# Side-chain choices in a minibinder against a DUF4242 protein

A leucine closes the target chain, at the tip of a strand whose backbone is open to pairing with a binder. The target is a DUF4242 domain-containing protein, possibly just one domain of it, and the binder is a 76-residue minibinder.

Target sequence: MVKVLVFHYTNQGRLPKLSREELIDIRNKFLDVLKDYPDVHFNGTYVDENGMGICDWEAPSPEIVKEVVRKALGSPPADPVIAVKQVLL

Starting binder: SNNNSMVILIRIQDPSITQDHIREIARELRREGFDVLFAFASPRNPFLVVRIPRSDEEERRLIRLTKRVLREIRRR

Backbone model:
Amino acid sequence: MVKVLVFHYTNQGRLPKLSREELIDIRNKFLDVLKDYPDVHFNGTYVDENGMGICDWEAPSPEIVKEVVRKALGSPPADPVIAVKQVLL
Amino acid sequence: SNNNSMVILIRIQDPSITQDHIREIARELRREGFDVLFAFASPRNPFLVVRIPRSDEEERRLIRLTKRVLREIRRR
């Protein structure tokens, strides 16, 4: 298990402004896909007012996170998906 | 090989650290030769994403420098 970040750094990859209904639909799509991935956990989204930042995951690999996003949203993330070492200060 | 595909996420467990503070930390780290990819402090979740240094010694230096700049900010 490693910590994996999905970046939202480019215009193509930043998180769009979504309605409440759109956010619920996306959450439900991810919940459905994640039923098949018991070792993949979503830990939160940390973005600024422009949708730039990161999504924080725990998973076996970045490739598995890319697969989950592709299945839930229909395409892989536009920006990098990277395994990280975490340091708490 | 794996170092090129890997980054270090430094989470600062102090929600009072502002975006201006995290930018200052990033600036100091970059001055010392570290590759800071992202630095963010909103909403009260300060962190930096830094490309993994090439050696354990450089990683320790990164952490020591980050701690030093944090201490200087907190004394203000």

The binder's first strand pairs with the target from Lys85 to that last residue, Leu89, and its second helix lies over the same stretch. Its second and third strands face target Phe7, Tyr9, Gly53 and Ile54.

Every structure and binding effect described here is computed, not measured. Each candidate is made from the incumbent, the best design so far, and compared with it.

## Candidate 1

What do Val7Glu and Ile8Glu do in the binder's first strand?

Predicted affinity holds about level, and the starting design remains the incumbent. Binder Glu7 keeps the backbone hydrogen bond to target Lys85 and adds one to Ala83, though it loses Val84. Glu8 touches target Val87 as isoleucine did. Strand pairing relies on the backbone, which may explain this tolerance.

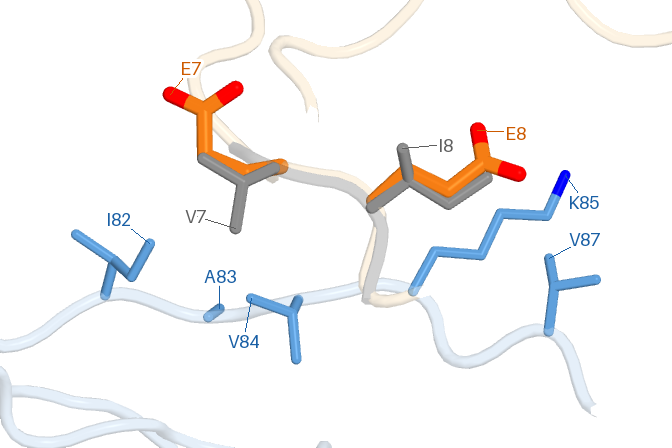
Val7Glu and Ile8Glu beside target Ile82, Ala83, Val84, Lys85 and Val87, with old side chains gray, new ones orange and target residues blue. In every panel, a dashed line is a polar contact in that particular model; the text counts only contacts that most of the models share.

## Candidate 2

Farther along that strand, how does Arg11Pro fare?

Predicted affinity falls. Binder Arg11 forms a salt bridge with target Asp56, a hydrogen bond to Gln86, and backbone hydrogen bonds with Val87 and Leu89. Proline keeps none of these bonds and merely rests against target Gln86 and Leu88. With no amide hydrogen and a constrained backbone, it probably disrupts the end of the pairing.

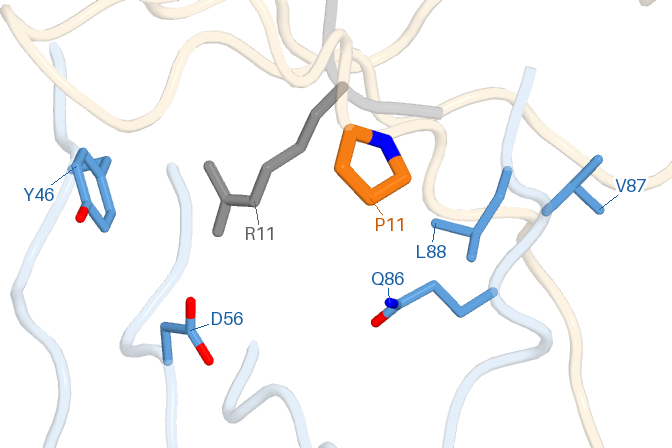
Arg11Pro with target Asp56, Gln86, Val87 and Leu88.

## Candidate 3

What about Arg11Asn at the same position?

This edit lowers predicted affinity, so arginine stays. Asparagine preserves the backbone bonds to target Val87 and Leu89 but loses the links to Asp56 and Gln86. It is probably too short to reach them, which suggests that the side chain matters here as well as the backbone.

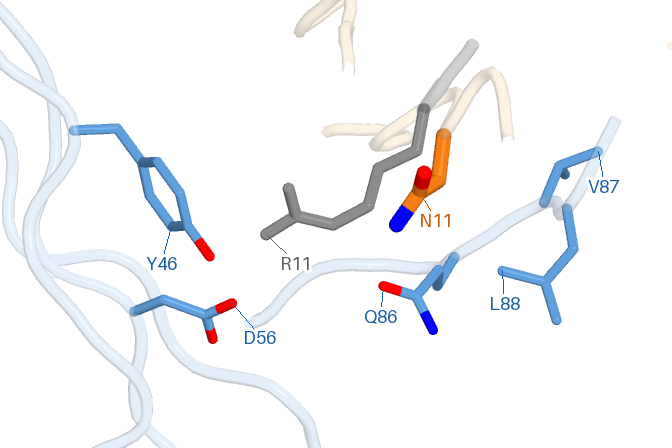
Arg11Asn with target Asp56, Gln86, Val87 and Leu88.

## Candidate 4

How does the binder respond to Gln13Ile in a loop and Ile63Trp in the second helix?

Predicted affinity falls sharply. In the incumbent, Gln13 touches target Leu88 and Leu89 and makes a backbone bond with the latter, while Ile63 rests on target Val87. The edited binder cannot be placed reliably, so its contacts are unknown. Crowding by tryptophan is plausible, but either edit could be responsible.

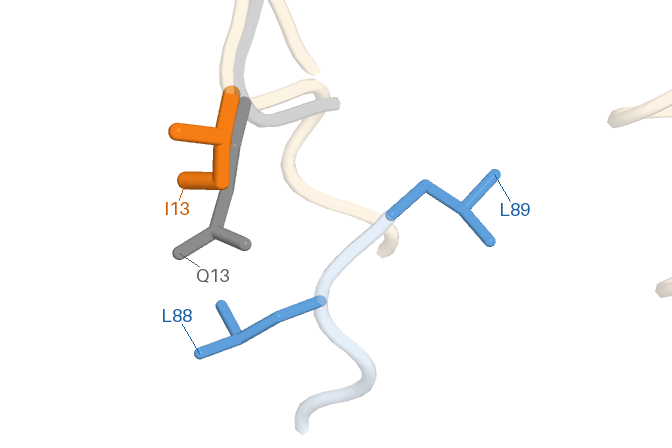
Gln13Ile with target Leu88 and Leu89.

## Candidate 5

What follows from pairing Leu9Val with Arg11Glu in the first strand?

The pair brings predicted affinity down. The shorter Val9 retains its backbone bonds and target Val84, but no longer reaches Leu5 or Gln86. Binder Glu11 still hydrogen-bonds to target Gln86 but cannot form the salt bridge with Asp56. Either loss could contribute, and a new salt bridge from binder Arg23 to target Glu49 apparently does not compensate.

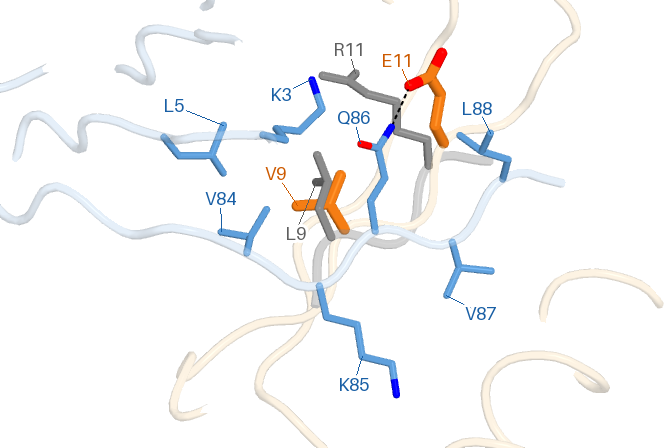
Leu9Val and Arg11Glu with target Lys3, Leu5, Val84, Gln86 and Leu88.

## Candidate 6

What if Arg11Glu comes with Phe47Ile, in the third strand?

Predicted affinity rises, and both edits pass into the new incumbent. Where binder Phe47 touches target Ile54, Ile47 touches Tyr46 too. Binder Phe40 also gains target Tyr46, and Phe38 gains target Met52. Glu11 again gives up the salt bridge. A compact, beta-branched isoleucine may let the surfaces fit more closely, though this pair alone cannot assign the credit.

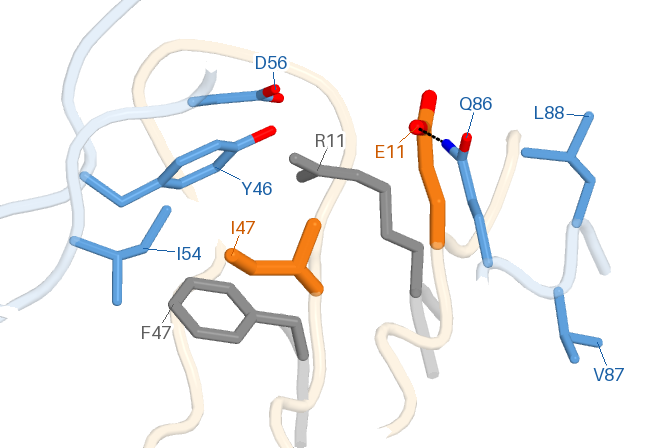
Arg11Glu and Phe47Ile with target Tyr46, Ile54, Asp56 and Gln86.

## Candidate 7

Also in the third strand, what is the effect of Val49Tyr?

A large fall in predicted affinity follows. Valine touches target Phe7, and tyrosine extends to Leu5 and Ile54 as well. Yet binder Ile47 and Asn45 lose their contacts with target Tyr46, and Phe40 loses target Gly53. The bulky ring probably wedges the neighboring surfaces apart.

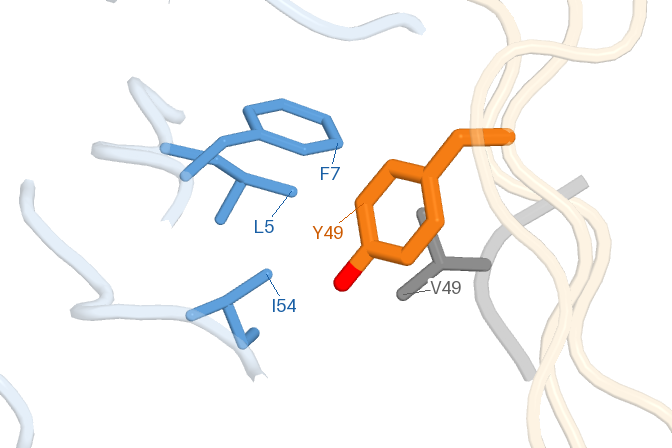
Val49Tyr with target Leu5, Phe7 and Ile54.

## Candidate 8

Where do Ser5Glu in the first strand and Glu32Ala in the first helix leave the design?

Predicted affinity is essentially unchanged, and neither edit is kept. Binder Ser5 only grazes target Ala83, Val84 and Lys85, and Glu5 only grazes target Ile82. Binder position 32 has no lasting contact in either form. Both positions appear peripheral.

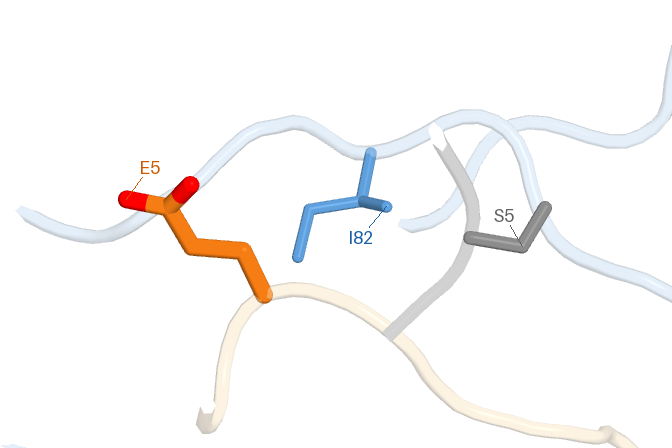
Ser5Glu near target Ile82, with the old binder laid onto the new pose.

## Candidate 9

How do Ile8Trp in the first strand and Asn45Ile in a loop work together?

Predicted affinity drops steeply. Trp8 meets the same target residues as isoleucine, Lys85 and Val87, while Ile45 trades a backbone hydrogen bond to target Tyr46 for a glancing touch. Binder Val7 and Phe38 both lose target Phe7. This suggests a shifted interface, although the cause cannot be pinned on one edit.

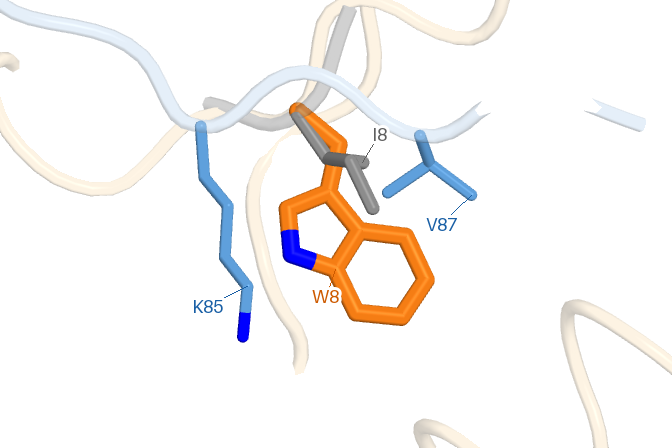
Ile8Trp with target Lys85 and Val87.

## Candidate 10

What comes of Ile10Val in the first strand with Phe38Tyr in the second?

Little changes in predicted affinity, so the incumbent stands. Binder Val10 still reaches target Leu89. Tyr38 keeps the ring against target Phe7, Met52, Gly53 and Ile54, losing Tyr9 but hydrogen-bonding to the backbone of His8. Both edits seem to preserve the essential packing.

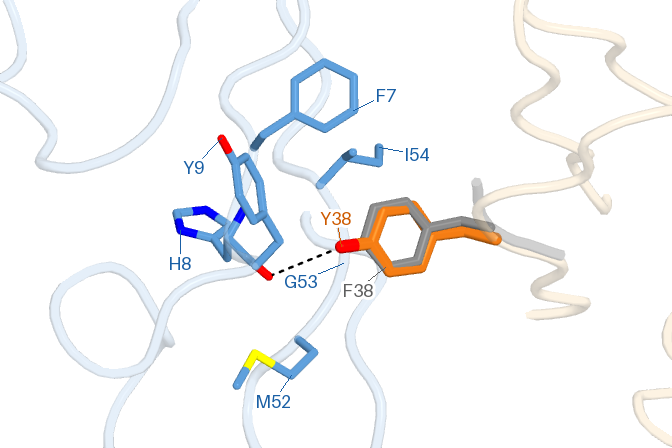
Phe38Tyr with target Phe7, His8, Tyr9, Met52, Gly53 and Ile54.

## Candidate 11

How does the loop edit Arg44Val fare alongside Ile47Leu?

Predicted affinity falls. Binder Arg44 leans on target Tyr46, whereas valine finds no stable partner. Leu47 keeps target Tyr46 but loses Ile54. Leucine matches isoleucine in size, so the branch point may matter, though the loop edit could equally explain the result.

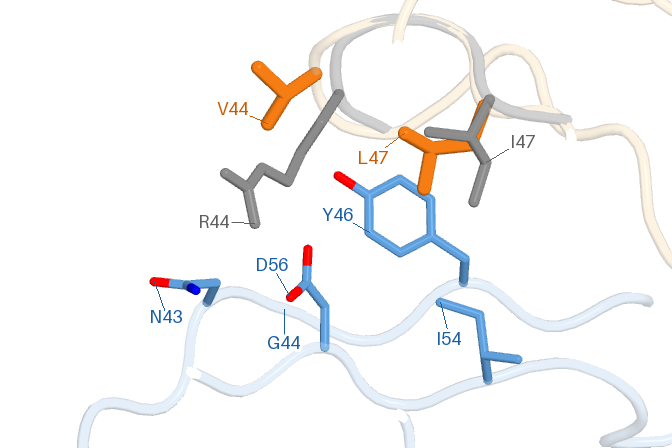
Ile47Leu and Arg44Val with target Gly44, Tyr46 and Ile54.

## Candidate 12

What happens with Phe38Glu and Arg44Tyr?

The result is lower predicted affinity. Binder Phe38 covers target Phe7, Tyr9, Met52, Gly53 and Ile54, while glutamate only brushes Gly53 and Ile54. Binder Tyr44 spreads beyond target Tyr46 to Gly44 and Thr45. Replacing a ring with a charge over a largely nonpolar patch is the likelier cost, but it is not tested alone.

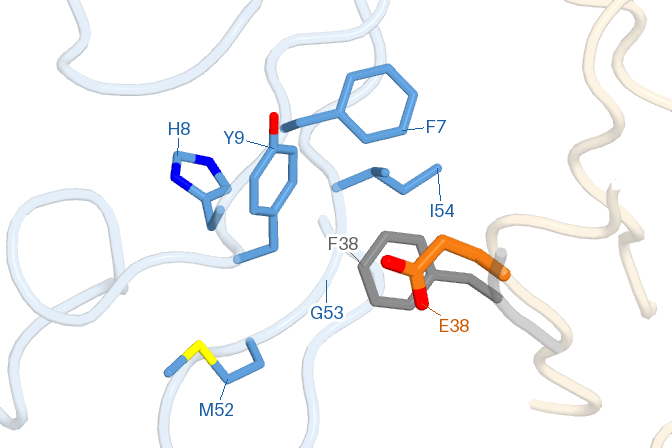
Phe38Glu with target Phe7, Tyr9, Met52, Gly53 and Ile54.

## Candidate 13

What do the charge changes Glu11Lys and, in the second helix, Glu59Gln bring?

Predicted affinity stays about the same, and neither is carried forward. Binder Lys11 forms a salt bridge with target Asp56, but lacks glutamate's hydrogen bond to Gln86 and lies near the positive Lys3. Binder Gln59 replaces a salt bridge to target Lys85 with a hydrogen bond. Gains and losses may cancel, or all may be small.

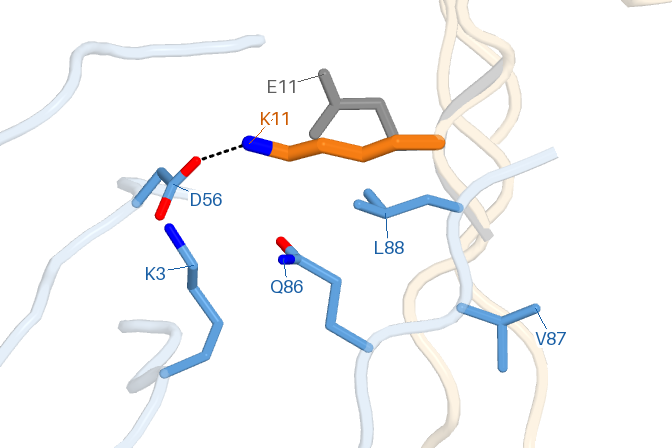
Glu11Lys with target Lys3, Asp56, Gln86 and Leu88.

## Candidate 14

How does Phe40Tyr, in the second strand, combine with Arg44Tyr?

Predicted affinity falls a long way. Binder Phe40 lies against target Tyr46, Val47, Asp48 and Gly53; tyrosine loses Gly53 while gaining a hydrogen bond to the Val47 backbone. Binder Tyr44 does not maintain arginine's contact with target Tyr46, and Phe38 loses target Phe7. The new bond apparently cannot offset the disturbed packing.

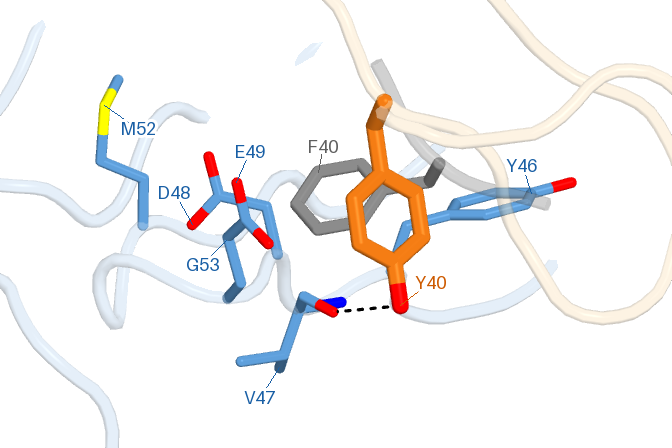
Phe40Tyr with target Tyr46, Val47, Asp48 and Gly53.

## Candidate 15

What does removing a charge with Glu11Gln do?

It reduces predicted affinity. Glutamine makes the same contacts as glutamate, from target Gln86 to Leu89, so the local contacts do not explain the result. Farther away, binder Phe38 loses target Met52, and binder Pro43 and Asn45 lose target Tyr46.

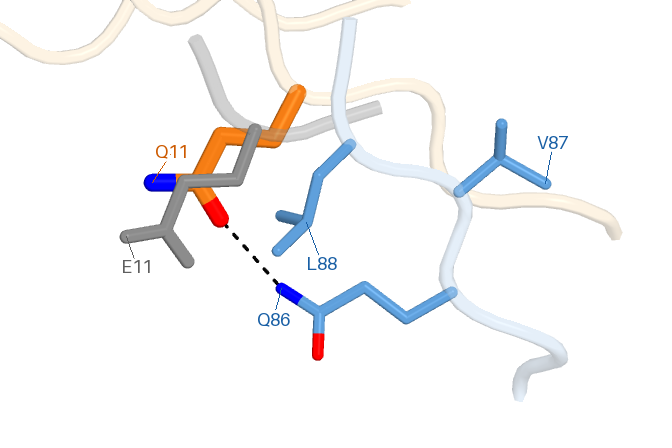
Glu11Gln with target Gln86, Val87 and Leu88.

## Candidate 16

What is the outcome of the loop edit Ser42Met with Val49Leu?

Predicted affinity declines. Binder position 42 only skims target Tyr46 either way. Leu49 reaches beyond target Phe7 to Leu5 and Ile54, as tyrosine did, and again other contacts go, including binder Phe38 with target Gly53. Position 49 seems to have little spare room, although methionine may share the blame.

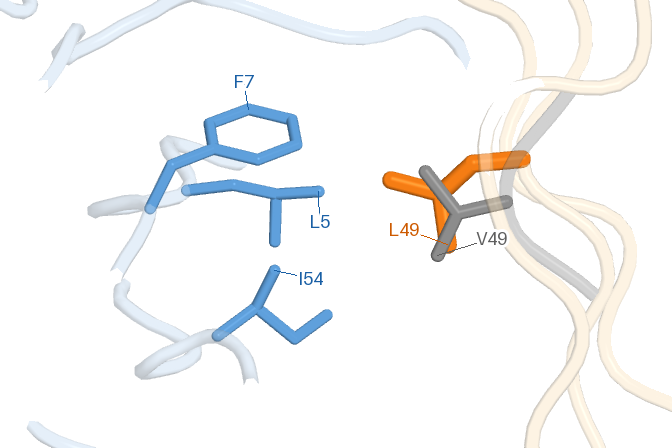
Val49Leu with target Leu5, Phe7 and Ile54.

## Candidate 17

With Ile47 in the binder, how does Glu11Arg compare?

Predicted affinity rises, making this the incumbent. Arginine keeps the backbone pairing and the bond to target Gln86, restores the salt bridge with Asp56, and adds a hydrogen bond to Tyr46. Its long reach and branched hydrogen-bonding tip probably outweigh repulsion from target Lys3. Only Phe47Ile now separates the incumbent from the start.

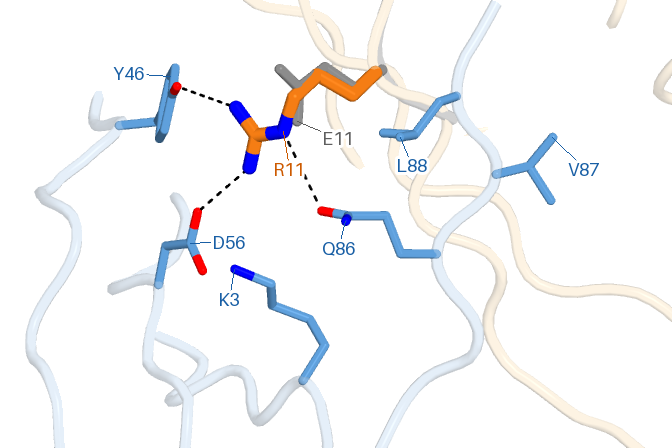
Glu11Arg with target Lys3, Tyr46, Asp56 and Gln86.

## Candidate 18

What does Phe40Tyr do by itself?

Predicted affinity falls, so phenylalanine stays. Tyrosine keeps target Tyr46, Val47 and Asp48 but again loses Gly53. Binder Arg11 and Ile47 both lose target Tyr46, and Phe38 loses target Phe7. The added hydroxyl probably shifts a close fit, and new contacts with target Glu49 do not appear to make up for it.

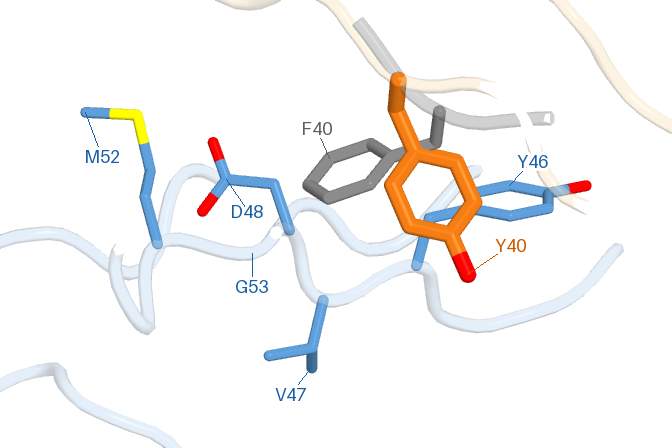
Phe40Tyr with target Tyr46, Val47, Asp48, Met52 and Gly53.

## Candidate 19

How do Ile47Trp and, in the second helix, Lys67Val perform?

Together they cut predicted affinity sharply. Trp47 still touches target Tyr46 and Ile54, and Val67 still touches target Leu89. However, binder Arg11 loses its bonds to target Tyr46 and Asp56. The large indole may displace the arginine, though the edits are not tested separately.

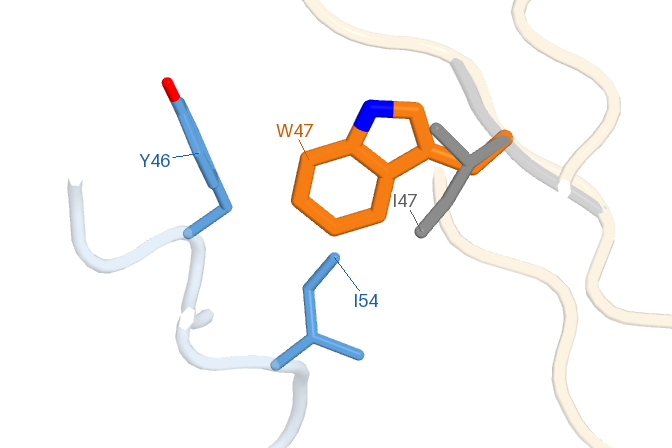
Ile47Trp with target Tyr46 and Ile54, with the old binder laid onto the new pose.

## What this target wants

The best design overall is candidate 17: SNNNSMVILIRIQDPSITQDHIREIARELRREGFDVLFAFASPRNPILVVRIPRSDEEERRLIRLTKRVLREIRRR

Its predicted affinity is far above that of the start, and its interface is modelled with confidence. Because Phe47Ile is the only net difference, the gain belongs to that edit.

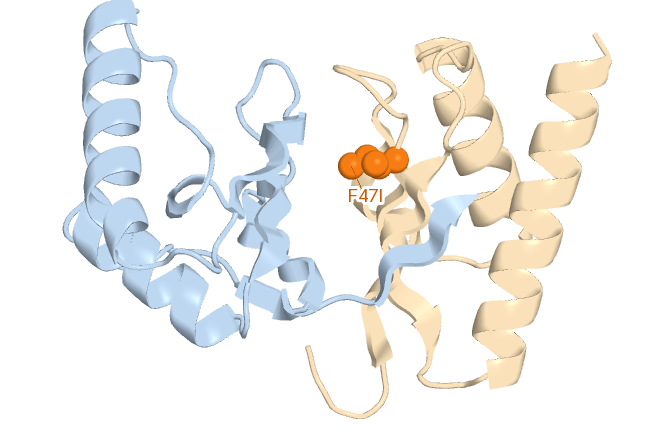
The final complex, with the target pale blue, the binder pale orange and the Phe47Ile side chain as orange spheres.

The predictions favor a binder strand that pairs with target Lys85, Val87 and Leu89 through the backbone of binder positions 7, 9, 11 and 13. Binder Ile10, Ile63, Thr66 and Lys67 cover the nonpolar side chains along that stretch. Of the residues tried at binder position 11, arginine does best, reaching target Asp56, Gln86 and Tyr46.

Over target Phe7, Tyr46, Gly53 and Ile54, they favor aromatic rings beside compact, beta-branched side chains. In the binder, that means phenylalanine or perhaps tyrosine at 38, phenylalanine at 40, isoleucine at 47 and valine at 49. Binder positions 5 and 32 look permissive, and 7 and 8 accept glutamate together.

The predictions argue against proline, asparagine or glutamine at binder position 11, phenylalanine at 47, and tyrosine at 40 or 49. Paired edits also cast doubt on tryptophan at 8, 47 or 63, leucine at 47 or 49, valine at 9 and glutamate at 38. On this surface, a larger side chain can add contacts of its own while costing its neighbors theirs.